# A minibinder against a Bacteroidota ArsR-type protein

The target is a helix-turn-helix (HTH) ArsR-type domain-containing protein from Bacteroidota, and the sequence here may be just one domain of it. The site combines a largely polar patch on its helices with a more hydrophobic surface on its strands and nearby loops.

Target sequence: MRKPEVFDTELQTLASFAKVISHPARLAILKYLAETKTCISGDISDSLPLSRTTVSQHLKELRDAGLIHGEIDGLKINYCLCGACIEEKLALFEQFFGEVRIAGNVCDGENCK

Starting 72-residue minibinder: GPPNSFKGLARRYAPLLERAAERGDPELAGRIFFDFEDEADEVEPDEDADDAFDRIYDLIRDVFRRIAERQQ

All structures and outcomes here are computed predictions, not measurements. Each round makes replacements in the current lead, the best binder so far, and they carry forward only if the variant improves on it.

## The polar patch and its borders

Round 1 tries Asp41Asn + Tyr57Pro. Binder Asp41 rests against target Lys60, while binder Tyr57 covers target Ile40, Ser41, Gly42 and Arg52 and hydrogen-bonds to that serine. The pair is predicted to hurt binding. No reliable pose emerges, plausibly because proline removes the ring and disrupts the binder's helix 3.

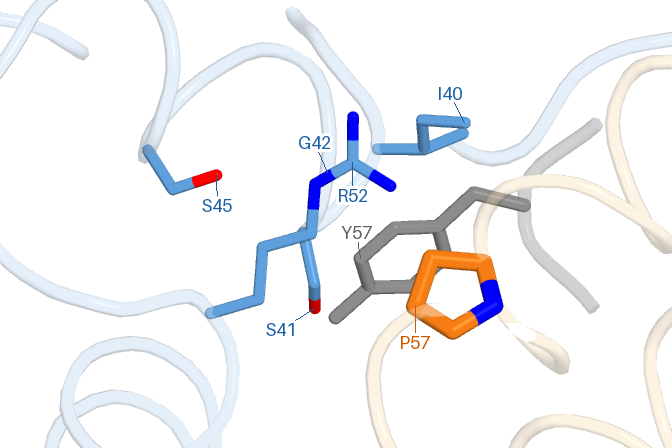
Tyr57Pro near target Ile40, Ser41, Gly42 and Arg52, with the old side chain gray, the new one orange and target residues blue. In every panel, a dashed line is a polar contact in that particular model; some don't hold up in repeat predictions, and the text doesn't count them.

Round 2 makes Pro45Thr + Ala49Thr. Binder Pro45, in a loop, lies against target Thr53, which binder Ala49 only grazes. For this variant, predicted binding deteriorates. The binder has no dependable placement; the proline may help shape the approach to helix 3, or position 49 may lack room for threonine.

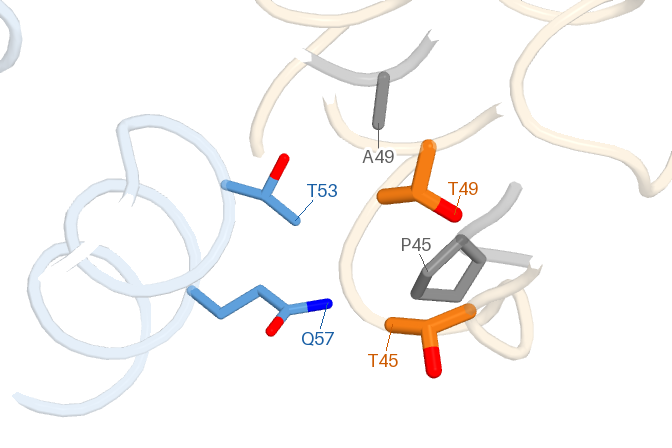
Pro45Thr + Ala49Thr beside target Thr53 and Gln57.

Round 3 tests Phe33Tyr + Asp41Asn in helix 2. Binder Phe33 contacts target Ile40 and Ile77, and binder Asp41 meets target Lys60. The predicted effect on binding is strongly positive, and the variant becomes the current lead.

Binder Tyr33 keeps the ring contacts and adds hydrogen bonds to the side chain and backbone of target Ser41. Binder Asn41 stays against target Lys60 and hydrogen-bonds to target Ser56 and the backbone of Ser56 and Gln57. Both new side chains can donate hydrogen bonds, which probably suits this polar patch, though neither is tested alone.

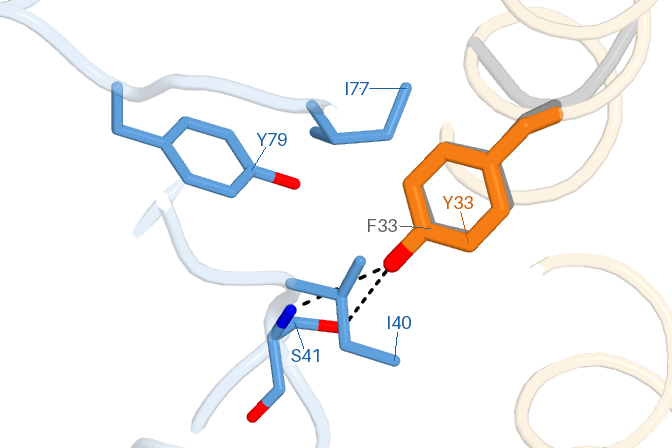
Phe33Tyr among target Ile40, Ser41, Ile77 and Tyr79.

## Helix 3 along target Arg52 and Leu75

Round 4 examines Tyr57Asp + Phe64Tyr. Binder Tyr57 spans target Ile40 to Gly42 and Arg52, and binder Phe64 lies on target Leu75, Lys76 and Ile77. The computed result is rough parity with the current lead, which stays. Binder Asp57 and Glu37 form salt bridges with target Arg52, but hydrogen bonds to target Ser41 and Tyr79 disappear, and binder Tyr64 misses target Lys76. The gains and losses may cancel.

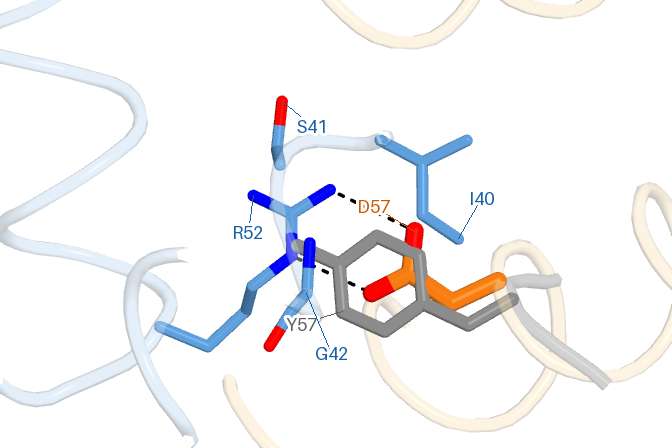
Tyr57Asp with target Ile40, Ser41, Gly42 and Arg52.

Round 5 makes Asp54Glu + Phe64Tyr. Binder Asp54 forms a salt bridge with target Arg52, and binder Phe64 covers target Leu75 to Ile77. This binder is expected to engage the target less tightly than the current lead does. Both positions keep their contacts, so those do not explain the drop. Binder Tyr33, however, loses target Ile40 and Ser41, suggesting a shifted fit.

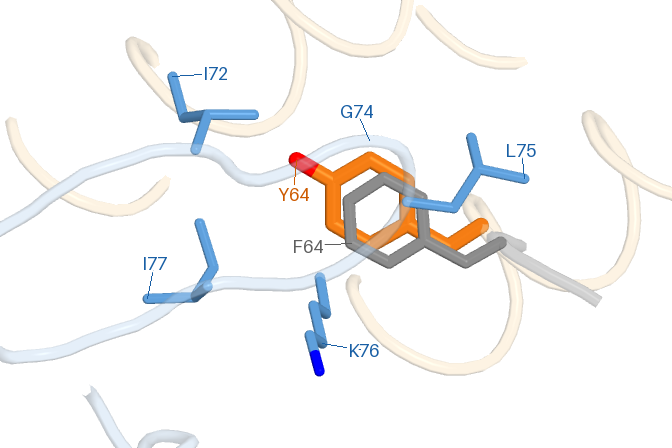
Phe64Tyr beside target Leu75, Lys76 and Ile77.

Round 6 turns to Tyr33Met + Phe53Trp. Binder Tyr33 touches target Ile40, Ser41 and Ile77, and binder Phe53 sits against target Arg52, Thr53 and Ser56. The pair badly hurts predicted binding. No trustworthy pose results. Methionine lacks the ring and hydroxyl, and tryptophan may be too bulky here.

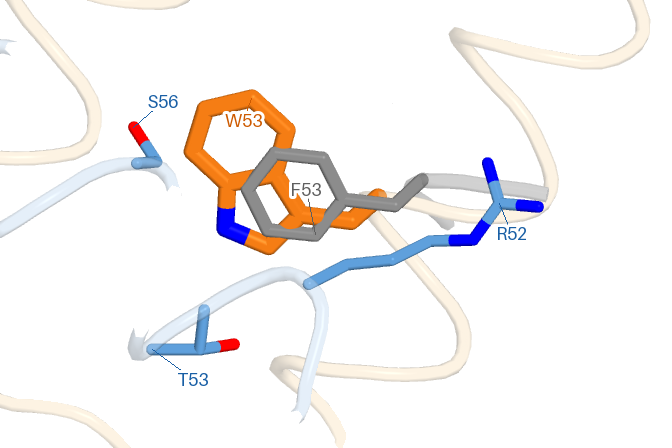
Phe53Trp facing target Arg52, Thr53 and Ser56.

Round 7 tries Arg31Thr + Asp50His. Binder Arg31 brushes target Ile72, and binder Asp50 lies against target Arg52. For this variant, modelled binding deteriorates sharply. Its placement is uncertain, but removing a negative charge beside the target's arginine is a plausible cost.

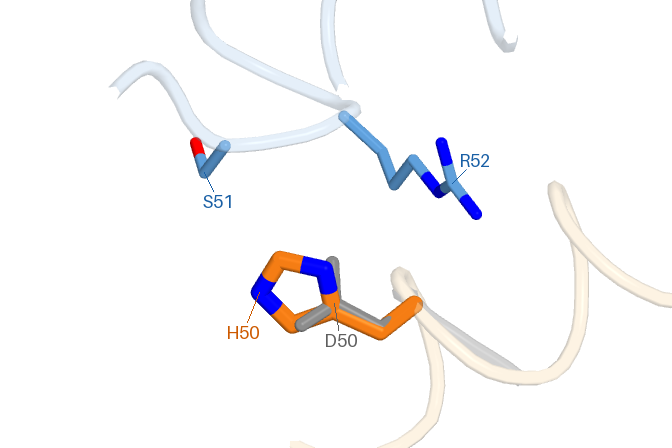
Asp50His, laid onto the earlier design's pose, near target Ser51 and Arg52.

## The target's strands and the groove by Tyr79

Round 8 tests Phe34Ile + Asp50Lys. Binder Phe34 spreads over target Gly70, Glu71, Ile72, Ile77 and Tyr79, while binder Asp50 adjoins target Arg52. The predicted effect on binding is strongly negative. The complex has no clear arrangement. Isoleucine probably cannot cover the strands as a flat ring does, and lysine may repel the arginine.

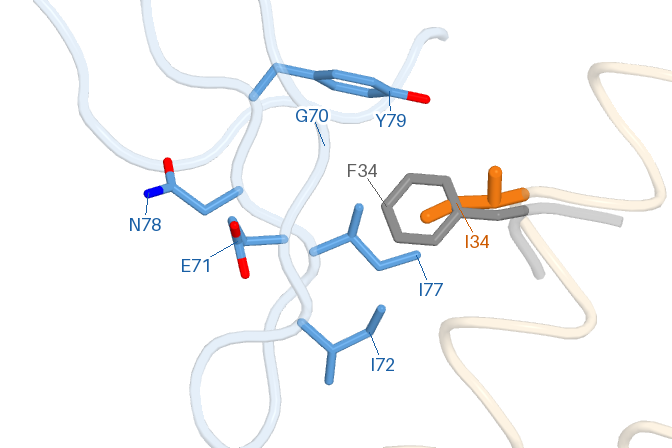
Phe34Ile over target Gly70, Glu71, Ile72, Ile77 and Tyr79.

Round 9 examines Glu37Val + Ala49Thr. Binder Glu37 hydrogen-bonds to target Ser41 and Tyr79, and binder Ala49 skims target Thr53. The computed result is a large loss relative to the current lead. No reliable pose is found. Valine cannot make those hydrogen bonds, although Ala49Thr, also present in round 2, may share the blame.

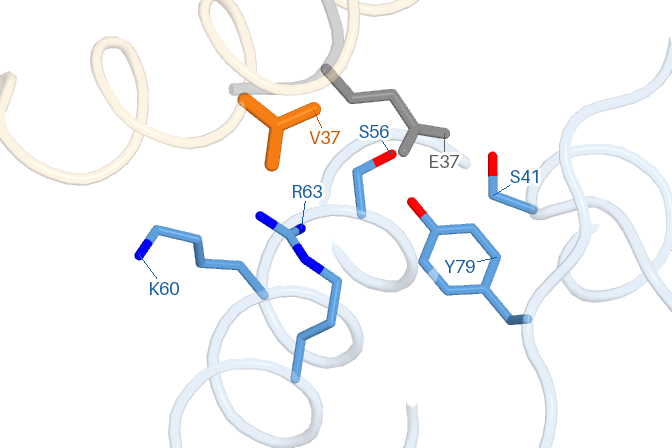
Glu37Val among target Ser41, Ser56, Arg63 and Tyr79.

Round 10 makes Glu37Thr + Arg61Met. Binder Glu37 reaches target Ser41 and Tyr79, while binder Arg61 leans on target Ile40 and forms a salt bridge with target Asp43. This binder is predicted to engage less tightly than the current lead. Binder Thr37 scarcely reaches target Ser56 and Arg63, binder Met61 moves onto target Ile77, and binder Tyr33 loses target Ile40 and Ser41. The new packing apparently cannot repay the lost polar links.

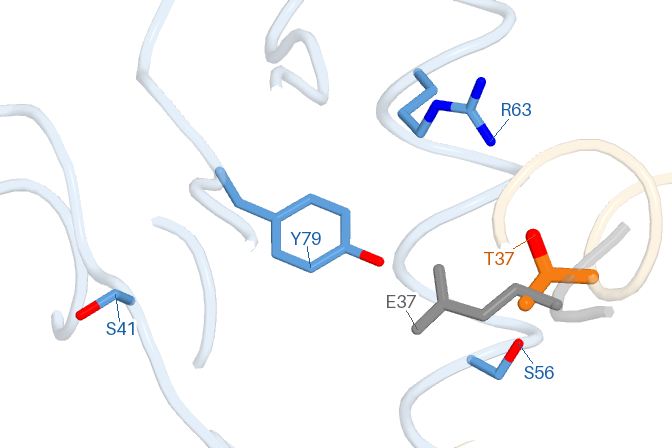
Glu37Thr with target Ser41, Ser56, Arg63 and Tyr79.

Round 11 takes up Arg61Met + Phe64Met. Binder Arg61 meets target Ile40 and Asp43, and binder Phe64 spans target Leu75 to Ile77. The pair hurts modelled binding. Binder Met61 finds no lasting partner, and binder Met64 keeps only target Leu75. Losing the salt bridge, the ring's broad coverage or both probably accounts for this.

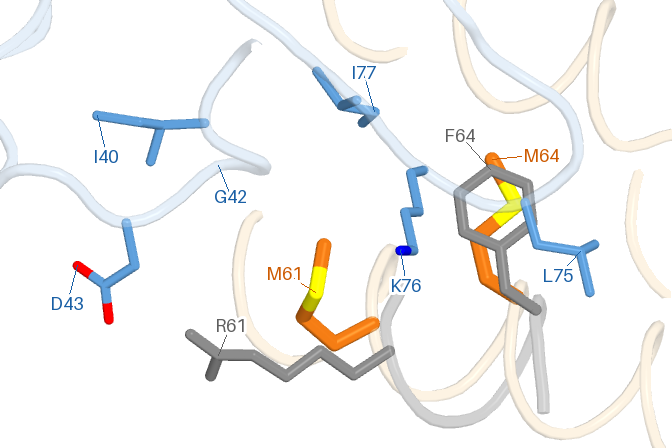
Arg61Met + Phe64Met near target Ile40, Asp43, Leu75, Lys76 and Ile77.

## Around target Ile72 and Ser56

Round 12 tries Glu27Ile + Phe53Tyr. Binder Glu27 grazes target Ile72, and binder Phe53 contacts target Arg52, Thr53 and Ser56. Predicted binding persists roughly unchanged, so the current lead stays. Binder Ile27 settles on target Ile72 and binder Tyr53 adds a hydrogen bond to target Ser56. Hydrogen bonds lost elsewhere, to target Tyr79 and Gly42, may offset these additions.

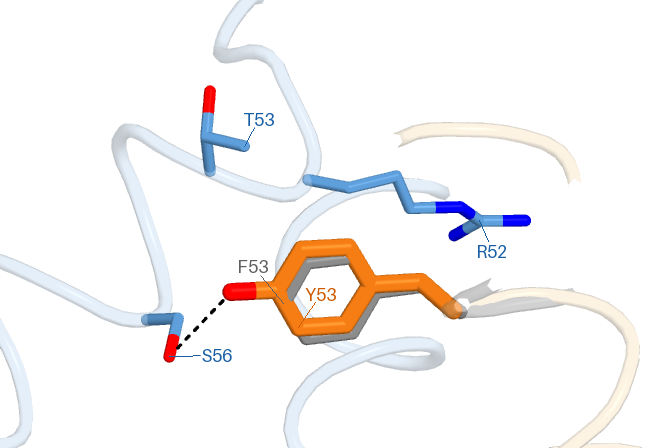
Phe53Tyr beside target Arg52, Thr53 and Ser56.

Round 13 tests Phe34Lys + Asp50Trp. Binder Phe34 covers the strands around target Ile72, Ile77 and Tyr79, and binder Asp50 touches target Arg52. The computed effect on binding is strongly negative. The binder cannot be placed with confidence. A charge likely suits the hydrophobic strands poorly, and tryptophan may crowd the arginine.

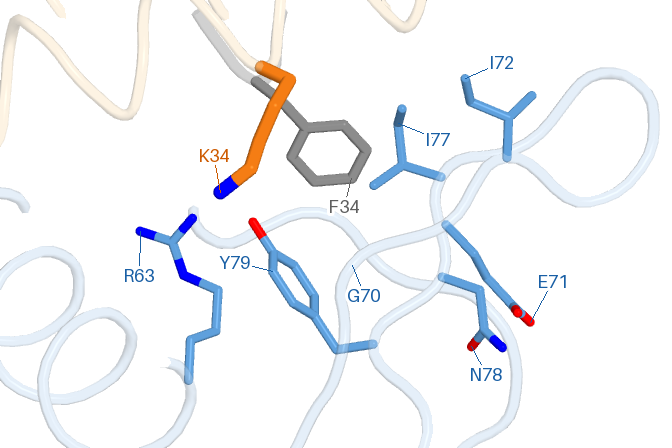
Phe34Lys, laid onto the earlier design's pose, near target Ile72, Ile77 and Tyr79.

Round 14 examines Glu37Asp + Phe64Ile. Binder Glu37 hydrogen-bonds to target Ser41 and Tyr79, and binder Phe64 lies along target Leu75 to Ile77. The predicted result is a large loss against the current lead. The shorter binder Asp37 keeps target Tyr79 but trades Ser41 for Ser56 and a salt bridge with Arg63, while binder Ile64 loses target Lys76. Reduced reach may matter, but the contacts do not explain so large a drop.

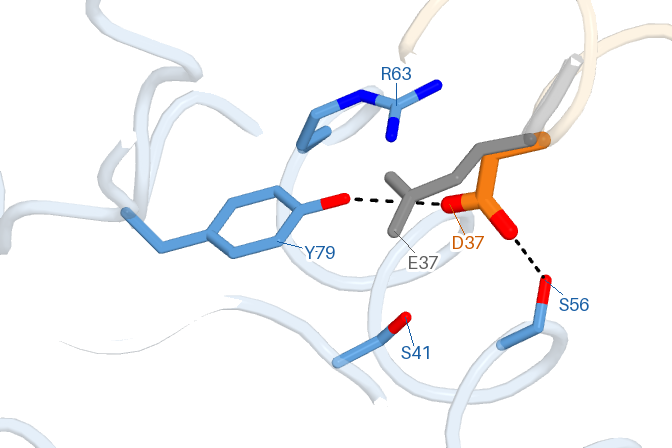
Glu37Asp among target Ser41, Ser56, Arg63 and Tyr79.

Round 15 makes Phe6Trp + Glu42Lys. Binder Phe6, in helix 1, contacts target Thr53, and binder Glu42 just reaches target Lys60. This binder is expected to engage less tightly than the current lead. Binder Trp6 keeps its contact, binder Lys42 has no stable partner, and binder Tyr33 and Glu37 lose hydrogen bonds to target Ser41. Extra bulk or repulsion between the lysines may nudge the binder aside.

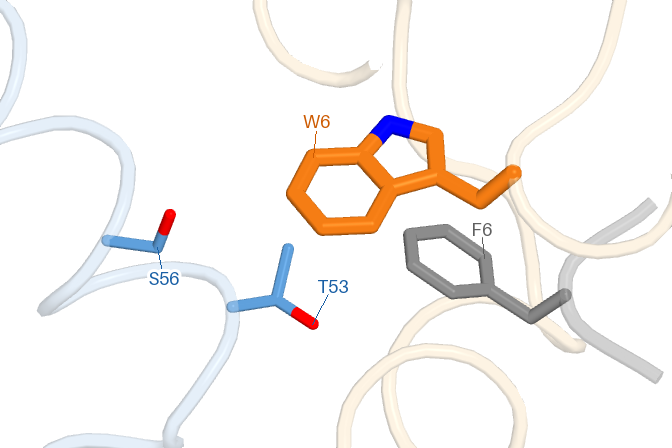
Phe6Trp next to target Thr53 and Ser56.

## From target Arg52 to Ile77

Round 16 turns to Phe53His + Tyr57Asp. Binder Phe53 touches target Arg52, Thr53 and Ser56, and binder Tyr57 covers target Ile40 to Gly42 and Arg52. The pair helps predicted binding, and the variant becomes the current lead.

Binder His53 stays against target Arg52 and Thr53. Binder Asp57 keeps target Ile40 and the hydrogen bond to the Gly42 backbone, and forms a salt bridge with target Arg52. Binder Glu37 and Tyr33 also turn from target Ser41 to that arginine, so surrounding its charge probably helps. A similar network appears in round 4 without a gain, so either His53 contributes here or Tyr64 offsets the benefit there.

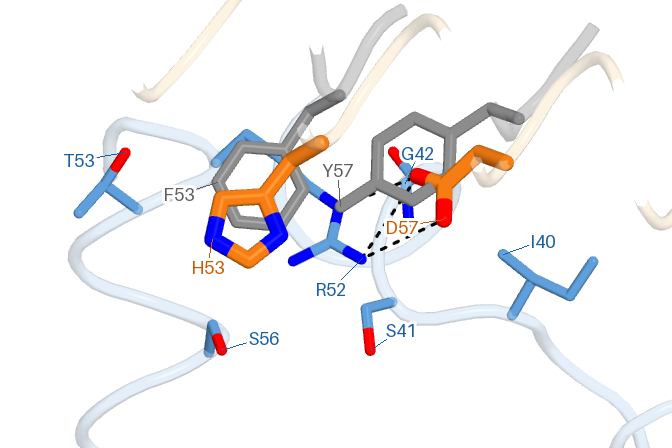
Phe53His + Tyr57Asp with target Ile40, Gly42, Arg52, Thr53 and Ser56.

Round 17 tries Tyr33Phe + Ala68Glu. Binder Tyr33 hydrogen-bonds to target Arg52 and rests on target Ile77, and binder Ala68 brushes target Leu75. Modelled binding remains about the same, and the current lead stays. Binder Phe33 keeps target Ile77, and binder Glu68 lies against target Leu75. The hydroxyl may be dispensable once acidic residues hold the arginine, or the new contact may compensate.

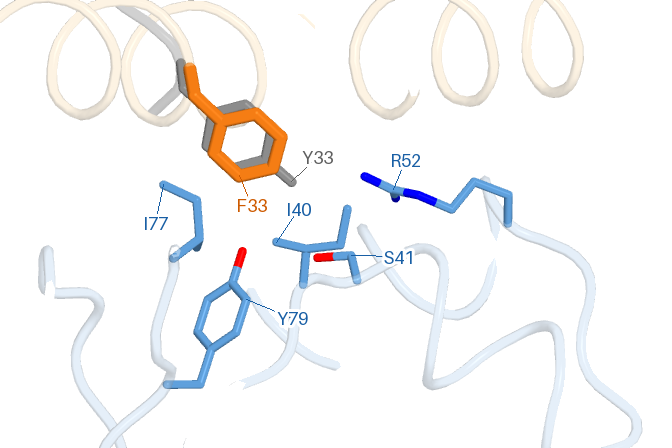
Tyr33Phe near target Ile40, Ser41, Arg52 and Ile77.

Round 18 tests Gly30Val + Phe64Tyr. Binder Gly30 lightly meets target Ile72 and Ile77, and binder Phe64 covers target Leu75 to Ile77. The predicted effect on binding is strongly negative. Binder Val30 presses on both isoleucines and binder Tyr64 hydrogen-bonds to the backbone of target Ile77, but binder Pro26 loses target Leu75 and binder Phe34 loses target Glu71. Valine may wedge helix 2 off the strands, though the contacts hardly account for the size of the loss.

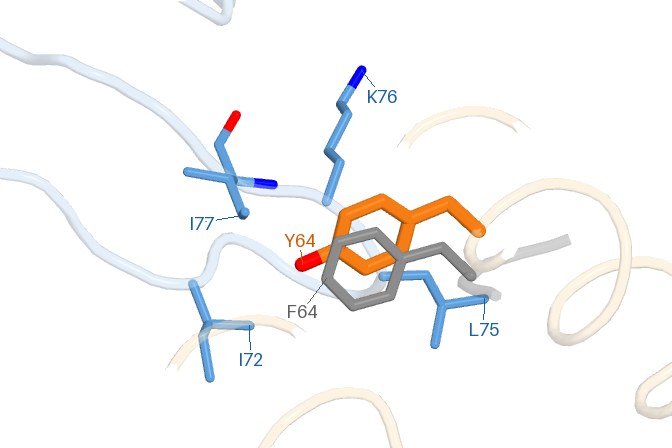
Phe64Tyr with target Ile72, Leu75, Lys76 and Ile77.

## The whole interface

The best design comes from round 16. It carries Phe33Tyr + Asp41Asn + Phe53His + Tyr57Asp and is predicted to bind far better than the starting design.

Final sequence: GPPNSFKGLARRYAPLLERAAERGDPELAGRIYFDFEDEANEVEPDEDADDAHDRIDDLIRDVFRRIAERQQ

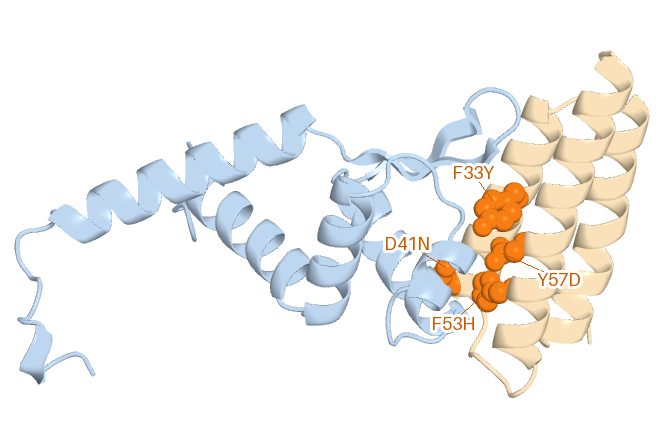
The final complex, with the target pale blue, the binder pale orange and side chains that differ from the start as orange spheres.

Because replacements come in pairs, preferences at single positions are inferences. On the polar side, the predictions favor acidic residues around target Arg52, with glutamate at binder position 37 and aspartate at 57, accompanied by histidine at 53. They also favor binder Asn41 for hydrogen bonds to target Ser56, binder Asp50 beside target Thr53, and binder Arg61 opposite target Asp43.

On the hydrophobic side, they favor aromatic rings: binder Phe34 across the strands, binder Phe64 along target Leu75 to Ile77, and tyrosine at binder position 33, where phenylalanine may serve once the acidic network is present.

The predictions argue against proline within helix 3, shorter side chains at binder position 37, bulky or positive ones at 50, methionine at 61, and loss of the rings at 34 or 64. They also favor keeping binder Gly30 and Ala49 small, as added contacts do not by themselves improve predicted binding.